Biochemist: The target is the toxin CcdB from Campylobacterota: MAQFDVYPNPNESSAALFPYLVDITNPLHDDLKLRVVVPLCSDGAAIRHLNPIFTIEGKAVYLSVMDIAGVPASLLSKAPVANLSEKHSEIIDAIDFLLNGF

The starting binder is an antibody Fv: VH: EVQLQESGPSLVKPSQTLSLTCSVTGDSITRGFWNWIRKFPGNKLEYMGYIRKSGTTYYNPSLKSRISITRDTSKNQYYLQLNSVTTEDTATYYCAREIGLYGFDYWGQGTTLTVSS VL: DVLMTQTPLSLPVSLGDQASISCRSSQSLLDRYGNNYLEWYLQKPGQSPKLLIYKASNRASGVPDRFSGSGSGTDFTLKISRVEAEDLGVYYCFQAFYYPSTFGAGTKLELK

Predicted complex (target, then binder):
């Protein structure tokens, strides 16, 4: 697993709204058995500055930073379907907007 | 009181580079989104782009690789550069502040730039 | 790009009239939390644009209560309950939701 890997959401009850989870955890923290993830949302319109839009497996989804969560690393046991490392600045900027408003 | 002021040349020849400065007083450009907007002859407005706290920029795709927005935080100024101008870039250029999602609450007075041979 | 269509393009009025300006977007501006990312600006002759309304219905600081915004999704309206001379100029709607953010073509409010 690598930073910005995109996994299928293993939680069937939320997967229709949040088909994917993005692992944003820096590799420095790989030993902690926890990952910080942000869901990718398939429904509704994205909020400017807060919810950048990406294409994953041909689907338009947005980064739902308000739903950021810590999960056990074992939850992310499937192969990732994409990696968003090229979107690093957009992801960090969205978290920065959430926390600081700019 | 927050104030923004555009400055730069009023006339540029086609194919040259337009360069404008926005000077900000009463606020730090490290807070918020710092935008450029232009108004064409005929009163049409176009959103051009911004620079934000992190130094990350956003550019309207219609301007493609011609636009650059930069800043100098020590001077509390941010800048517009538009390369390869044509007469279609003749406009009044505004700088504007945006805080969060509450609109452009402070604007400069605007500076009119004419592109002609 | 999201197309913003304003009607009318010119609105002749007498002072004291009620004025109503329409803005229609080619895509919905409504998020899943019920916010509409539509702004209204006024540009008076010789001045810079001024923010009147944000998120479709919220008056910006210092804007008189004779201005009201309404609408949702794709259809939005700015109303001026009693036009004053200082209200004359060009009104623009602006969508702040999709990149690139886009303006309407403007509505000129002028004396008939």
């Amino acid at each position: 697993m690598a930073q910005f890997d995109v996994y299928p959401n293993p939680n069937e009850s939320s997967a229709a709204l949040f088909p994917y989870l993005v692992d944003i955890t820096n590799p420095l923290h790989d030993d902690l058995k926890l990952r910080v993830v942000v869901p990718l949302c398939s429904d509704g319109a994205a909020i400017r500055h807060l919810n950048p839009i990406f294409t994953i497996e041909g689907k338009a989804v947005y980064l739902s930073v308000m739903d950021i969560a810590g999960v056990p690393a074992s939850l992310l046991s499937k192969a990732p379907v994409a990696n968003l490392s090229e979107k690093h600045s957009e992801i960090i900027d969205a978290i920065d907007f959430l926390l600081n408003g700019f | 009181e927050v104030q923004l002021q555009e400055s730069g040349p009023s006339l540029v020849k086609p194919s040259q580079t337009l360069s404008l400065t926005c000077s900000v007083t009463g606020d730090s450009i490290t807070r918020g989104f710092w935008n450029w907007i232009r108004k064409f002859p005929g009163n049409k407005l176009e959103y051009m782009g911004y620079i934000r706290k992190s130094g990350t920029t956003y550019y309207n795709p219609s301007l493609k690789s011609r636009i650059s927005i930069t800043r100098d935080t020590s001077k509390n100024q941010y800048y517009l550069q538009l390369n390869s101008v044509t007469t279609e870039d003749t406009a009044t250029y505004y700088c504007a502040r945006e805080i969060g999602l509450y609109g452009f609450d402070y604007w400069g007075q605007g500076t009119t730039l004419t592109v002609s041979s | 790009d999201v197309l913003m269509t304003q009607t009318p393009l010119s609105l002749p009025v007498s002072l004291g009239d009620q004025a109503s300006i329409s803005c229609r977007s080619s895509q919905s501006l409504l998020d899943r939390y019920g916010n509409n990312y539509l702004e209204w600006y006024l540009q008076k002759p010789g001045q810079s644009p001024k923010l009147l309304i944000y998120k479709a219905s919220n008056r910006a600081s210092g804007v008189p209560d004779r201005f009201s915004g309404s609408g949702s999704g794709t259809d939005f309206t700015l109303k001026i309950s009693r036009v004053e001379a200082e209200d004359l100029g060009v009104y623009y709607c602006f969508q702040a939701f999709y990149y690139p953010s886009t303006f309407g073509a403007g509505t000129k409010l002028e004396l008939k």

Where do they meet?

Structural biologist: The structures are modeled, so read every effect on binding as a prediction, not a measurement. Numbering runs sequentially along each chain, with H: for heavy, L: for light and no prefix for the target. The light chain covers the target loop from Ala45 to His49 and reaches Asp67. The heavy chain shares Arg48 and His49, and also meets helical Asp93, Asp96 and Phe97 and the terminal Phe102.

Biochemist: What does L:Phe97Trp do in CDR-L3?

Structural biologist: Predicted binding is essentially unchanged, so the starting design remains our baseline. Either ring lies against Ala45, Ala46 and Ile47. H:Leu101 gains contact with Ile47, without evident benefit.

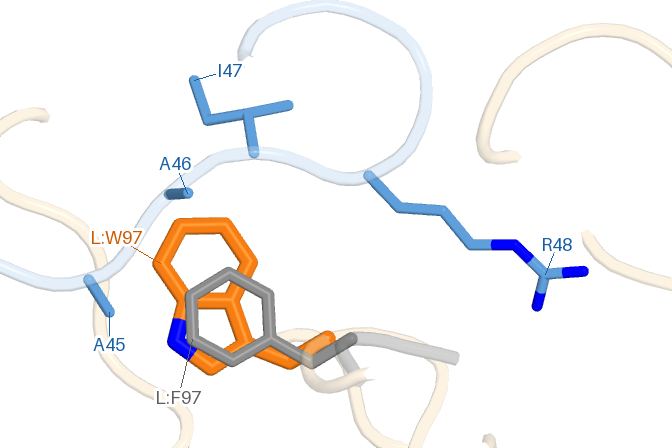
L:Phe97Trp is shown beside Ala45 through Arg48, with the old side chain gray, the new one orange and target residues blue. Only one of the repeated predictions is pictured each time, with dashes for its possible hydrogen bonds; the text follows the consensus of the predictions, so the two can differ.

Biochemist: And H:Thr56Arg + L:Tyr98Gln?

Structural biologist: The pair is predicted to improve binding greatly and becomes the baseline. In CDR-H2, threonine's hydrogen bond to Asp93 becomes a salt bridge, and the longer arginine reaches Ser89 and Glu90. The light-chain mutation trades a glancing contact with Ala45 for one with Arg48, while neighboring L:Phe97 gains a backbone-to-backbone hydrogen bond with Arg48. This step cannot separate the mutations' contributions.

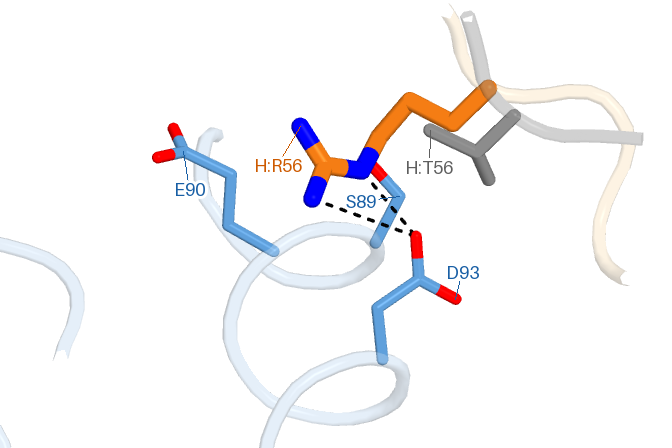
H:Thr56Arg is shown with Ser89, Glu90 and Asp93.

Biochemist: What about H:Arg56Asn?

Structural biologist: Predicted binding holds about level, and the baseline keeps arginine. Asparagine gives up the salt bridge and the reach to Ser89 and Glu90, but hydrogen-bonds to Asp93. A positive charge therefore seems dispensable here.

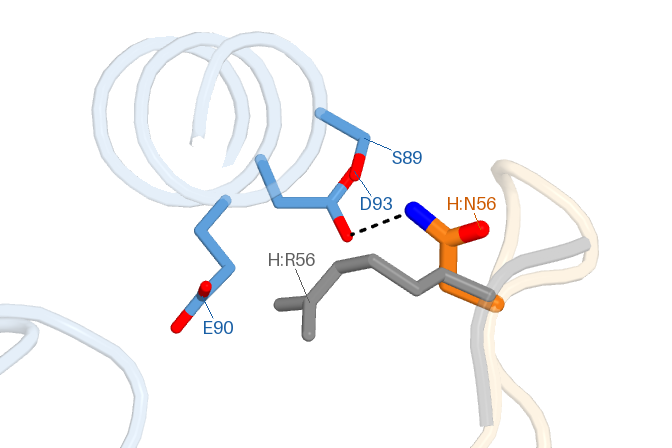
H:Arg56Asn appears beside Ser89, Glu90 and Asp93.

Biochemist: How does H:Glu98Trp fare in CDR-H3?

Structural biologist: Predicted binding is much weaker. Glutamate forms a salt bridge with Arg48 and a hydrogen bond with His49, whereas tryptophan only grazes them. Neighboring contacts go too, suggesting that the bulky, uncharged ring disrupts a polar network.

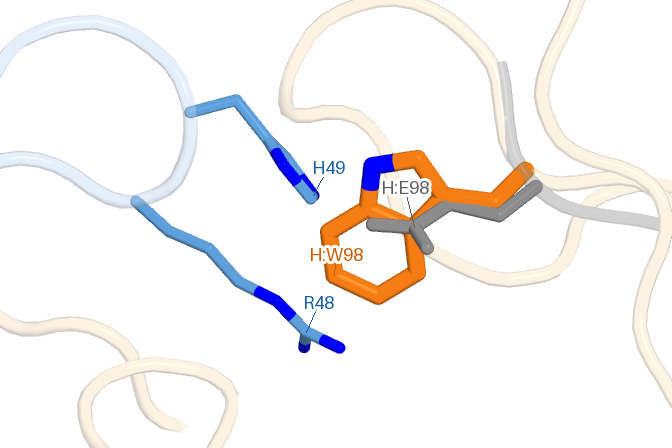
H:Glu98Trp is drawn with Arg48 and His49.

Biochemist: And L:Arg32Ser + L:Tyr37Leu in CDR-L1?

Structural biologist: Together they are predicted to impair binding severely. Arginine's salt bridge to Asp67 and hydrogen bond to Ser64 give way to a serine hydrogen bond with the Ala45 backbone. Leucine loses the tyrosine's contact with Ile47. Either mutation, or both, could be responsible.

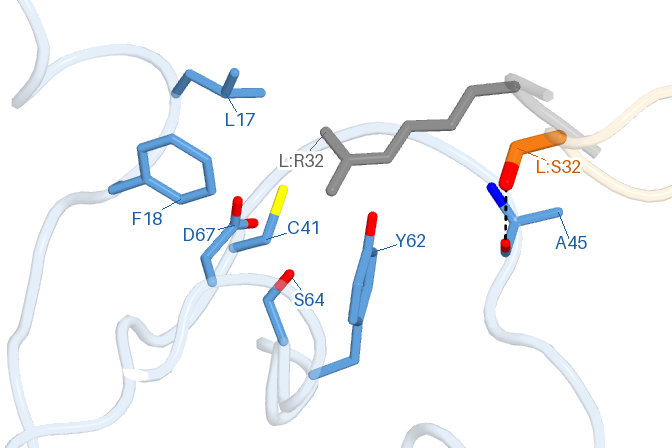
L:Arg32Ser is shown among target residues including Ala45, Tyr62, Ser64 and Asp67.

Biochemist: What happens with L:Phe97His?

Structural biologist: It leaves predicted binding far weaker. Histidine still touches Ala45 and hydrogen-bonds to the Ala46 backbone, but the Ile47 contact and the backbone bond to Arg48 disappear. Since tryptophan is tolerated, this nonpolar patch probably prefers a larger, more hydrophobic ring than histidine's.

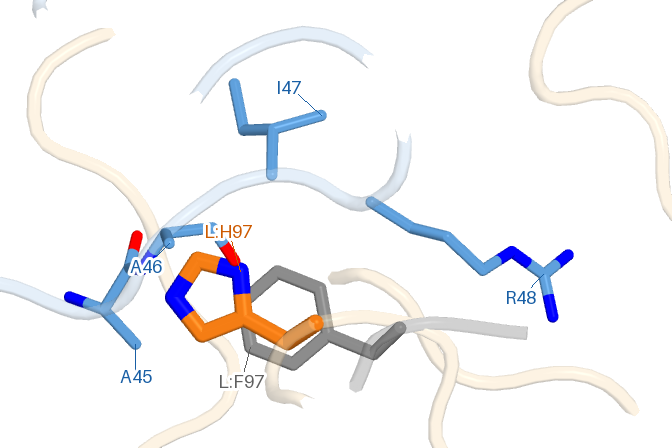
L:Phe97His appears alongside Ala45, Ala46, Ile47 and Arg48.

Biochemist: What about H:Arg52Ser + L:Tyr99Glu?

Structural biologist: This step is predicted to impair binding greatly. In CDR-H2, arginine holds Asp93 through a salt bridge and a hydrogen bond to its backbone, while serine scarcely reaches it. In CDR-L3, glutamate gains a salt bridge with Arg48 but loses tyrosine's packing and hydrogen bonding with His49. The new charge pair apparently cannot offset the combined losses.

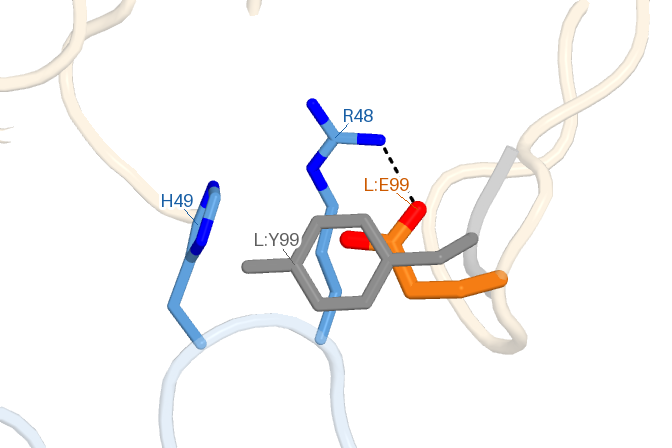
L:Tyr99Glu is shown with Arg48 and His49.

Biochemist: And H:Phe33Pro in CDR-H1?

Structural biologist: Predicted binding is much weaker. Phenylalanine spans the target's His49, Phe97 and Phe102, whereas proline retains only His49. H:Arg52 also loses its salt bridge to Asp93. The missing aromatic surface is a likely cause, though proline may also distort the loop.

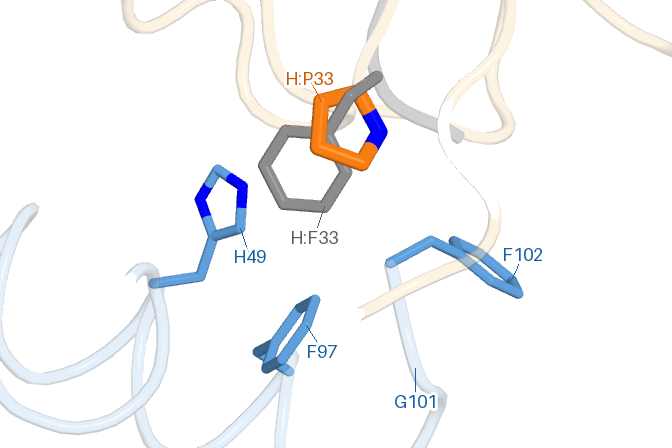
H:Phe33Pro is drawn with the target's His49, Phe97, Gly101 and Phe102.

Biochemist: What does L:Tyr99Gln do?

Structural biologist: It is predicted to impair binding. Tyrosine rests against Arg48 and His49 and hydrogen-bonds to the histidine's backbone and side chain. Glutamine makes no lasting contact, so polarity alone seems a poor substitute for the rigid ring.

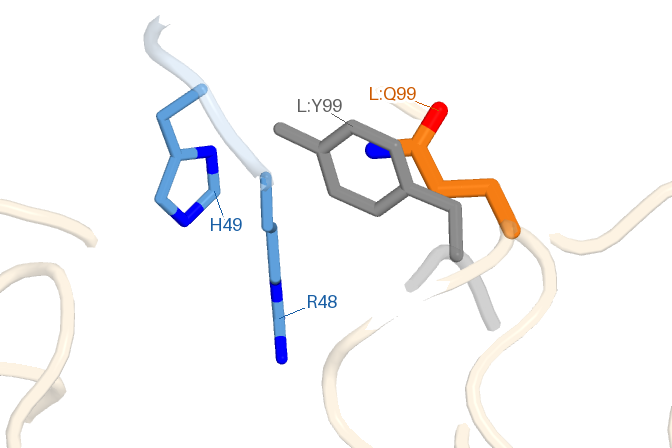
L:Tyr99Gln appears beside Arg48 and His49.

Biochemist: How about H:Leu101Ile in CDR-H3?

Structural biologist: Predicted binding comes out far weaker. Leucine fits against the target's Arg48, His49 and Phe97, but isoleucine only brushes these and Ile47. The side chains are the same size, which suggests that branching nearer the backbone spoils the fit.

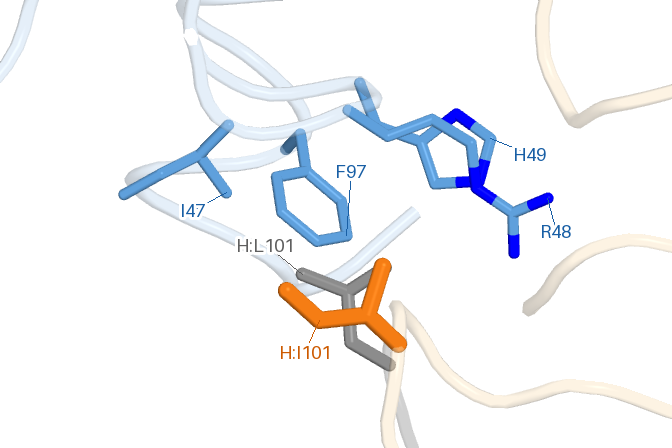
H:Leu101Ile is shown with the target's Ile47, Arg48, His49 and Phe97.

Biochemist: And L:Tyr33His in CDR-L1?

Structural biologist: With histidine, predicted binding is weaker. Tyrosine leans on Ile47, while its replacement has no stable target contact. The smaller, more polar ring probably covers this hydrophobic spot less well.

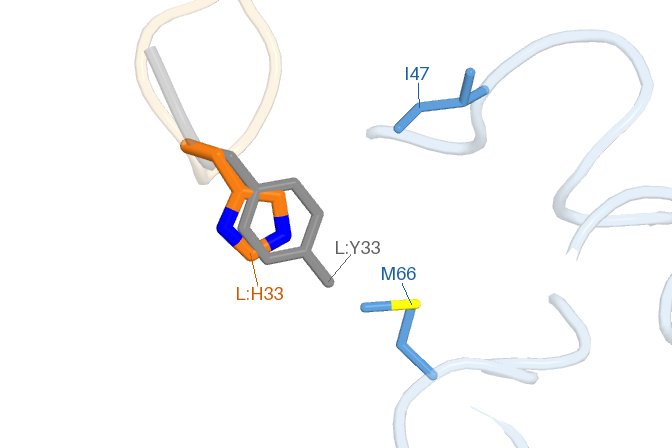
L:Tyr33His is drawn near Ile47 and Met66.

Biochemist: What comes of L:Ala96Arg in CDR-L3?

Structural biologist: The mutation is predicted to impair binding. The backbone still hydrogen-bonds to Arg48, but the new side chain puts a positive charge beside it, and the salt bridge from H:Glu98 is lost. Repulsion is a plausible explanation.

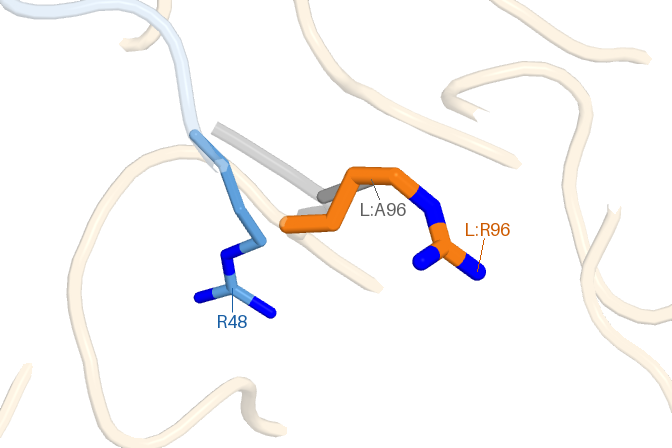
L:Ala96Arg appears with Arg48.

Biochemist: And L:Ser101Gly in the same loop?

Structural biologist: Predicted binding is stronger, making this the baseline. Serine hydrogen-bonds to Arg48, whereas glycine has no persistent target contact. Elsewhere, L:Arg32 gains contact with Asp43 and H:Leu101 loses contact with Arg48. These changes do not readily explain the improvement.

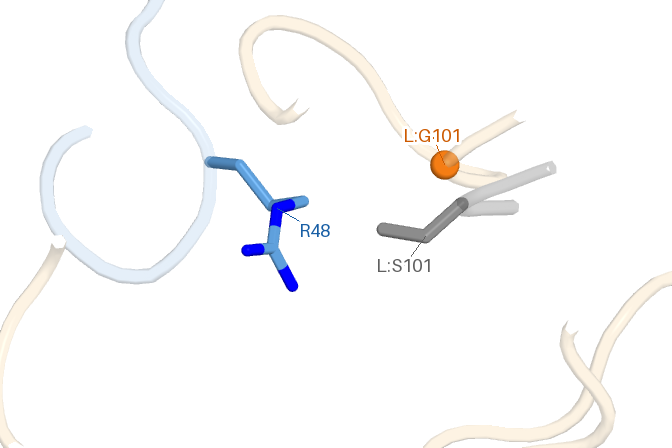
L:Ser101Gly is shown beside Arg48.

Biochemist: What about L:Tyr99Thr?

Structural biologist: Against the new baseline, predicted binding is much weaker. Threonine merely skims Arg48 and loses tyrosine's hold on His49, probably because it is too short. Glutamate and glutamine also fail to engage that histidine.

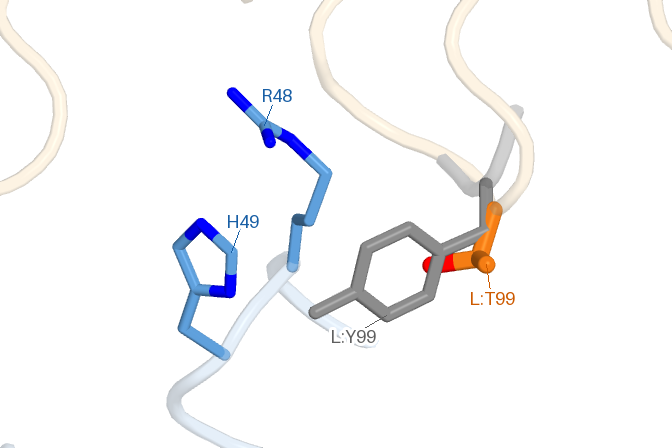
L:Tyr99Thr is drawn with Arg48 and His49.

Biochemist: How does L:Ala96Gly fare?

Structural biologist: It is predicted to impair binding sharply. The backbone hydrogen bond to Arg48 fades to a marginal contact, and H:Glu98 and H:Leu101 let go of His49. Glycine has the same backbone groups, so alanine's methyl may help keep them positioned.

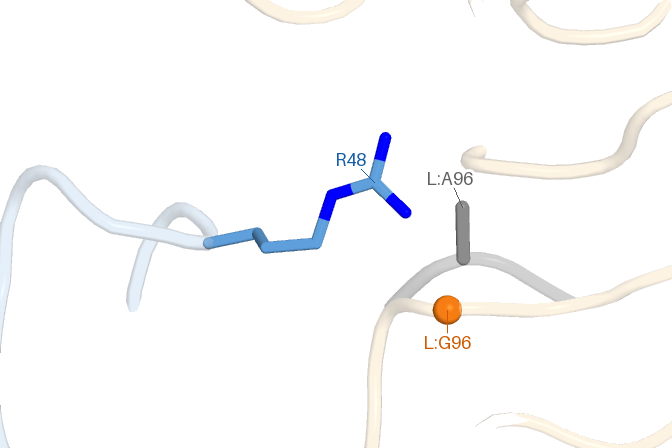
L:Ala96Gly is shown near Arg48, with the old binder superimposed on the new pose.

Biochemist: And H:Ile99Tyr in CDR-H3?

Structural biologist: Predicted binding hardly changes, so isoleucine stays. Tyrosine settles against Phe102, which isoleucine only grazes, while L:Arg32 loses its packing against Asp43. The added contact brings no clear net gain.

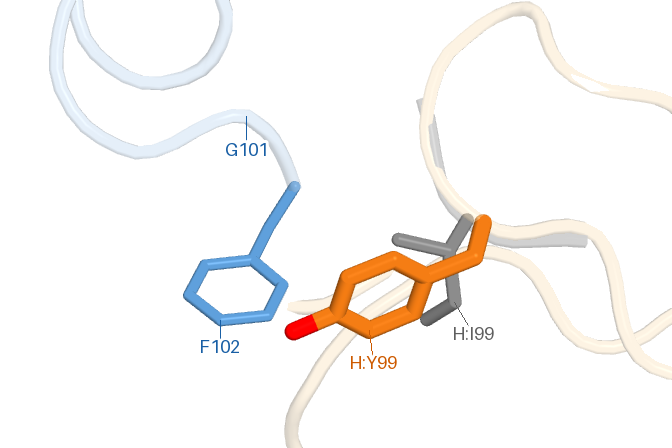
H:Ile99Tyr appears beside the target's Gly101 and Phe102.

Biochemist: Which design comes out best overall?

Structural biologist: The one carrying H:Thr56Arg + L:Tyr98Gln + L:Ser101Gly. Its predicted binding is far stronger than the starting design's, with moderate confidence in the modeled interface.

Its sequence is: VH: EVQLQESGPSLVKPSQTLSLTCSVTGDSITRGFWNWIRKFPGNKLEYMGYIRKSGRTYYNPSLKSRISITRDTSKNQYYLQLNSVTTEDTATYYCAREIGLYGFDYWGQGTTLTVSS VL: DVLMTQTPLSLPVSLGDQASISCRSSQSLLDRYGNNYLEWYLQKPGQSPKLLIYKASNRASGVPDRFSGSGSGTDFTLKISRVEAEDLGVYYCFQAFQYPGTFGAGTKLELK

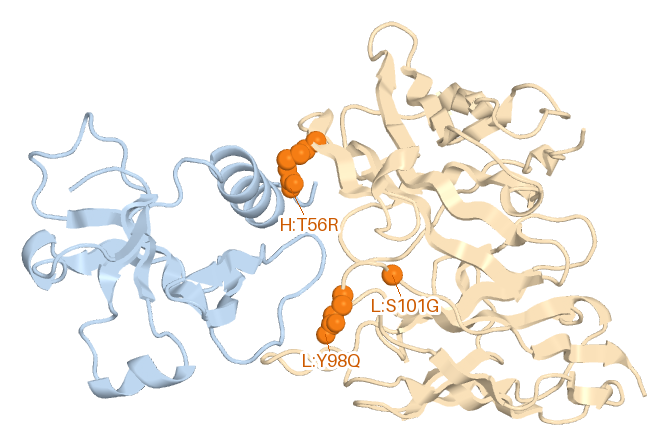
The final complex shows the target in pale blue and the binder in pale orange, with side chains that differ from the start as orange spheres.

Biochemist: So what does this target want from a binder?

Structural biologist: The predictions favor a close fit around Ile47, Arg48 and His49. That means an acidic side chain at H:98, leucine at H:101, alanine at L:96, a large hydrophobic ring at L:97 and tyrosine at L:99. Glycine does better than serine at L:101. Around this core, they favor phenylalanine at H:33 against the target's aromatic residues, and tyrosine at L:33 near Ile47 and Met66.

The acidic patches appear to suit H:Arg52 at Asp93 and L:Arg32 at Asp43 and Asp67, although the evidence for those, as for L:Tyr37 and L:Gln98, comes only from paired mutations. At H:56, either arginine or asparagine can partner Asp93.

The predictions argue against placing positive charge beside Arg48, replacing its glutamate partner with a bulky ring, shrinking the well-packed aromatics or changing the branching at H:101.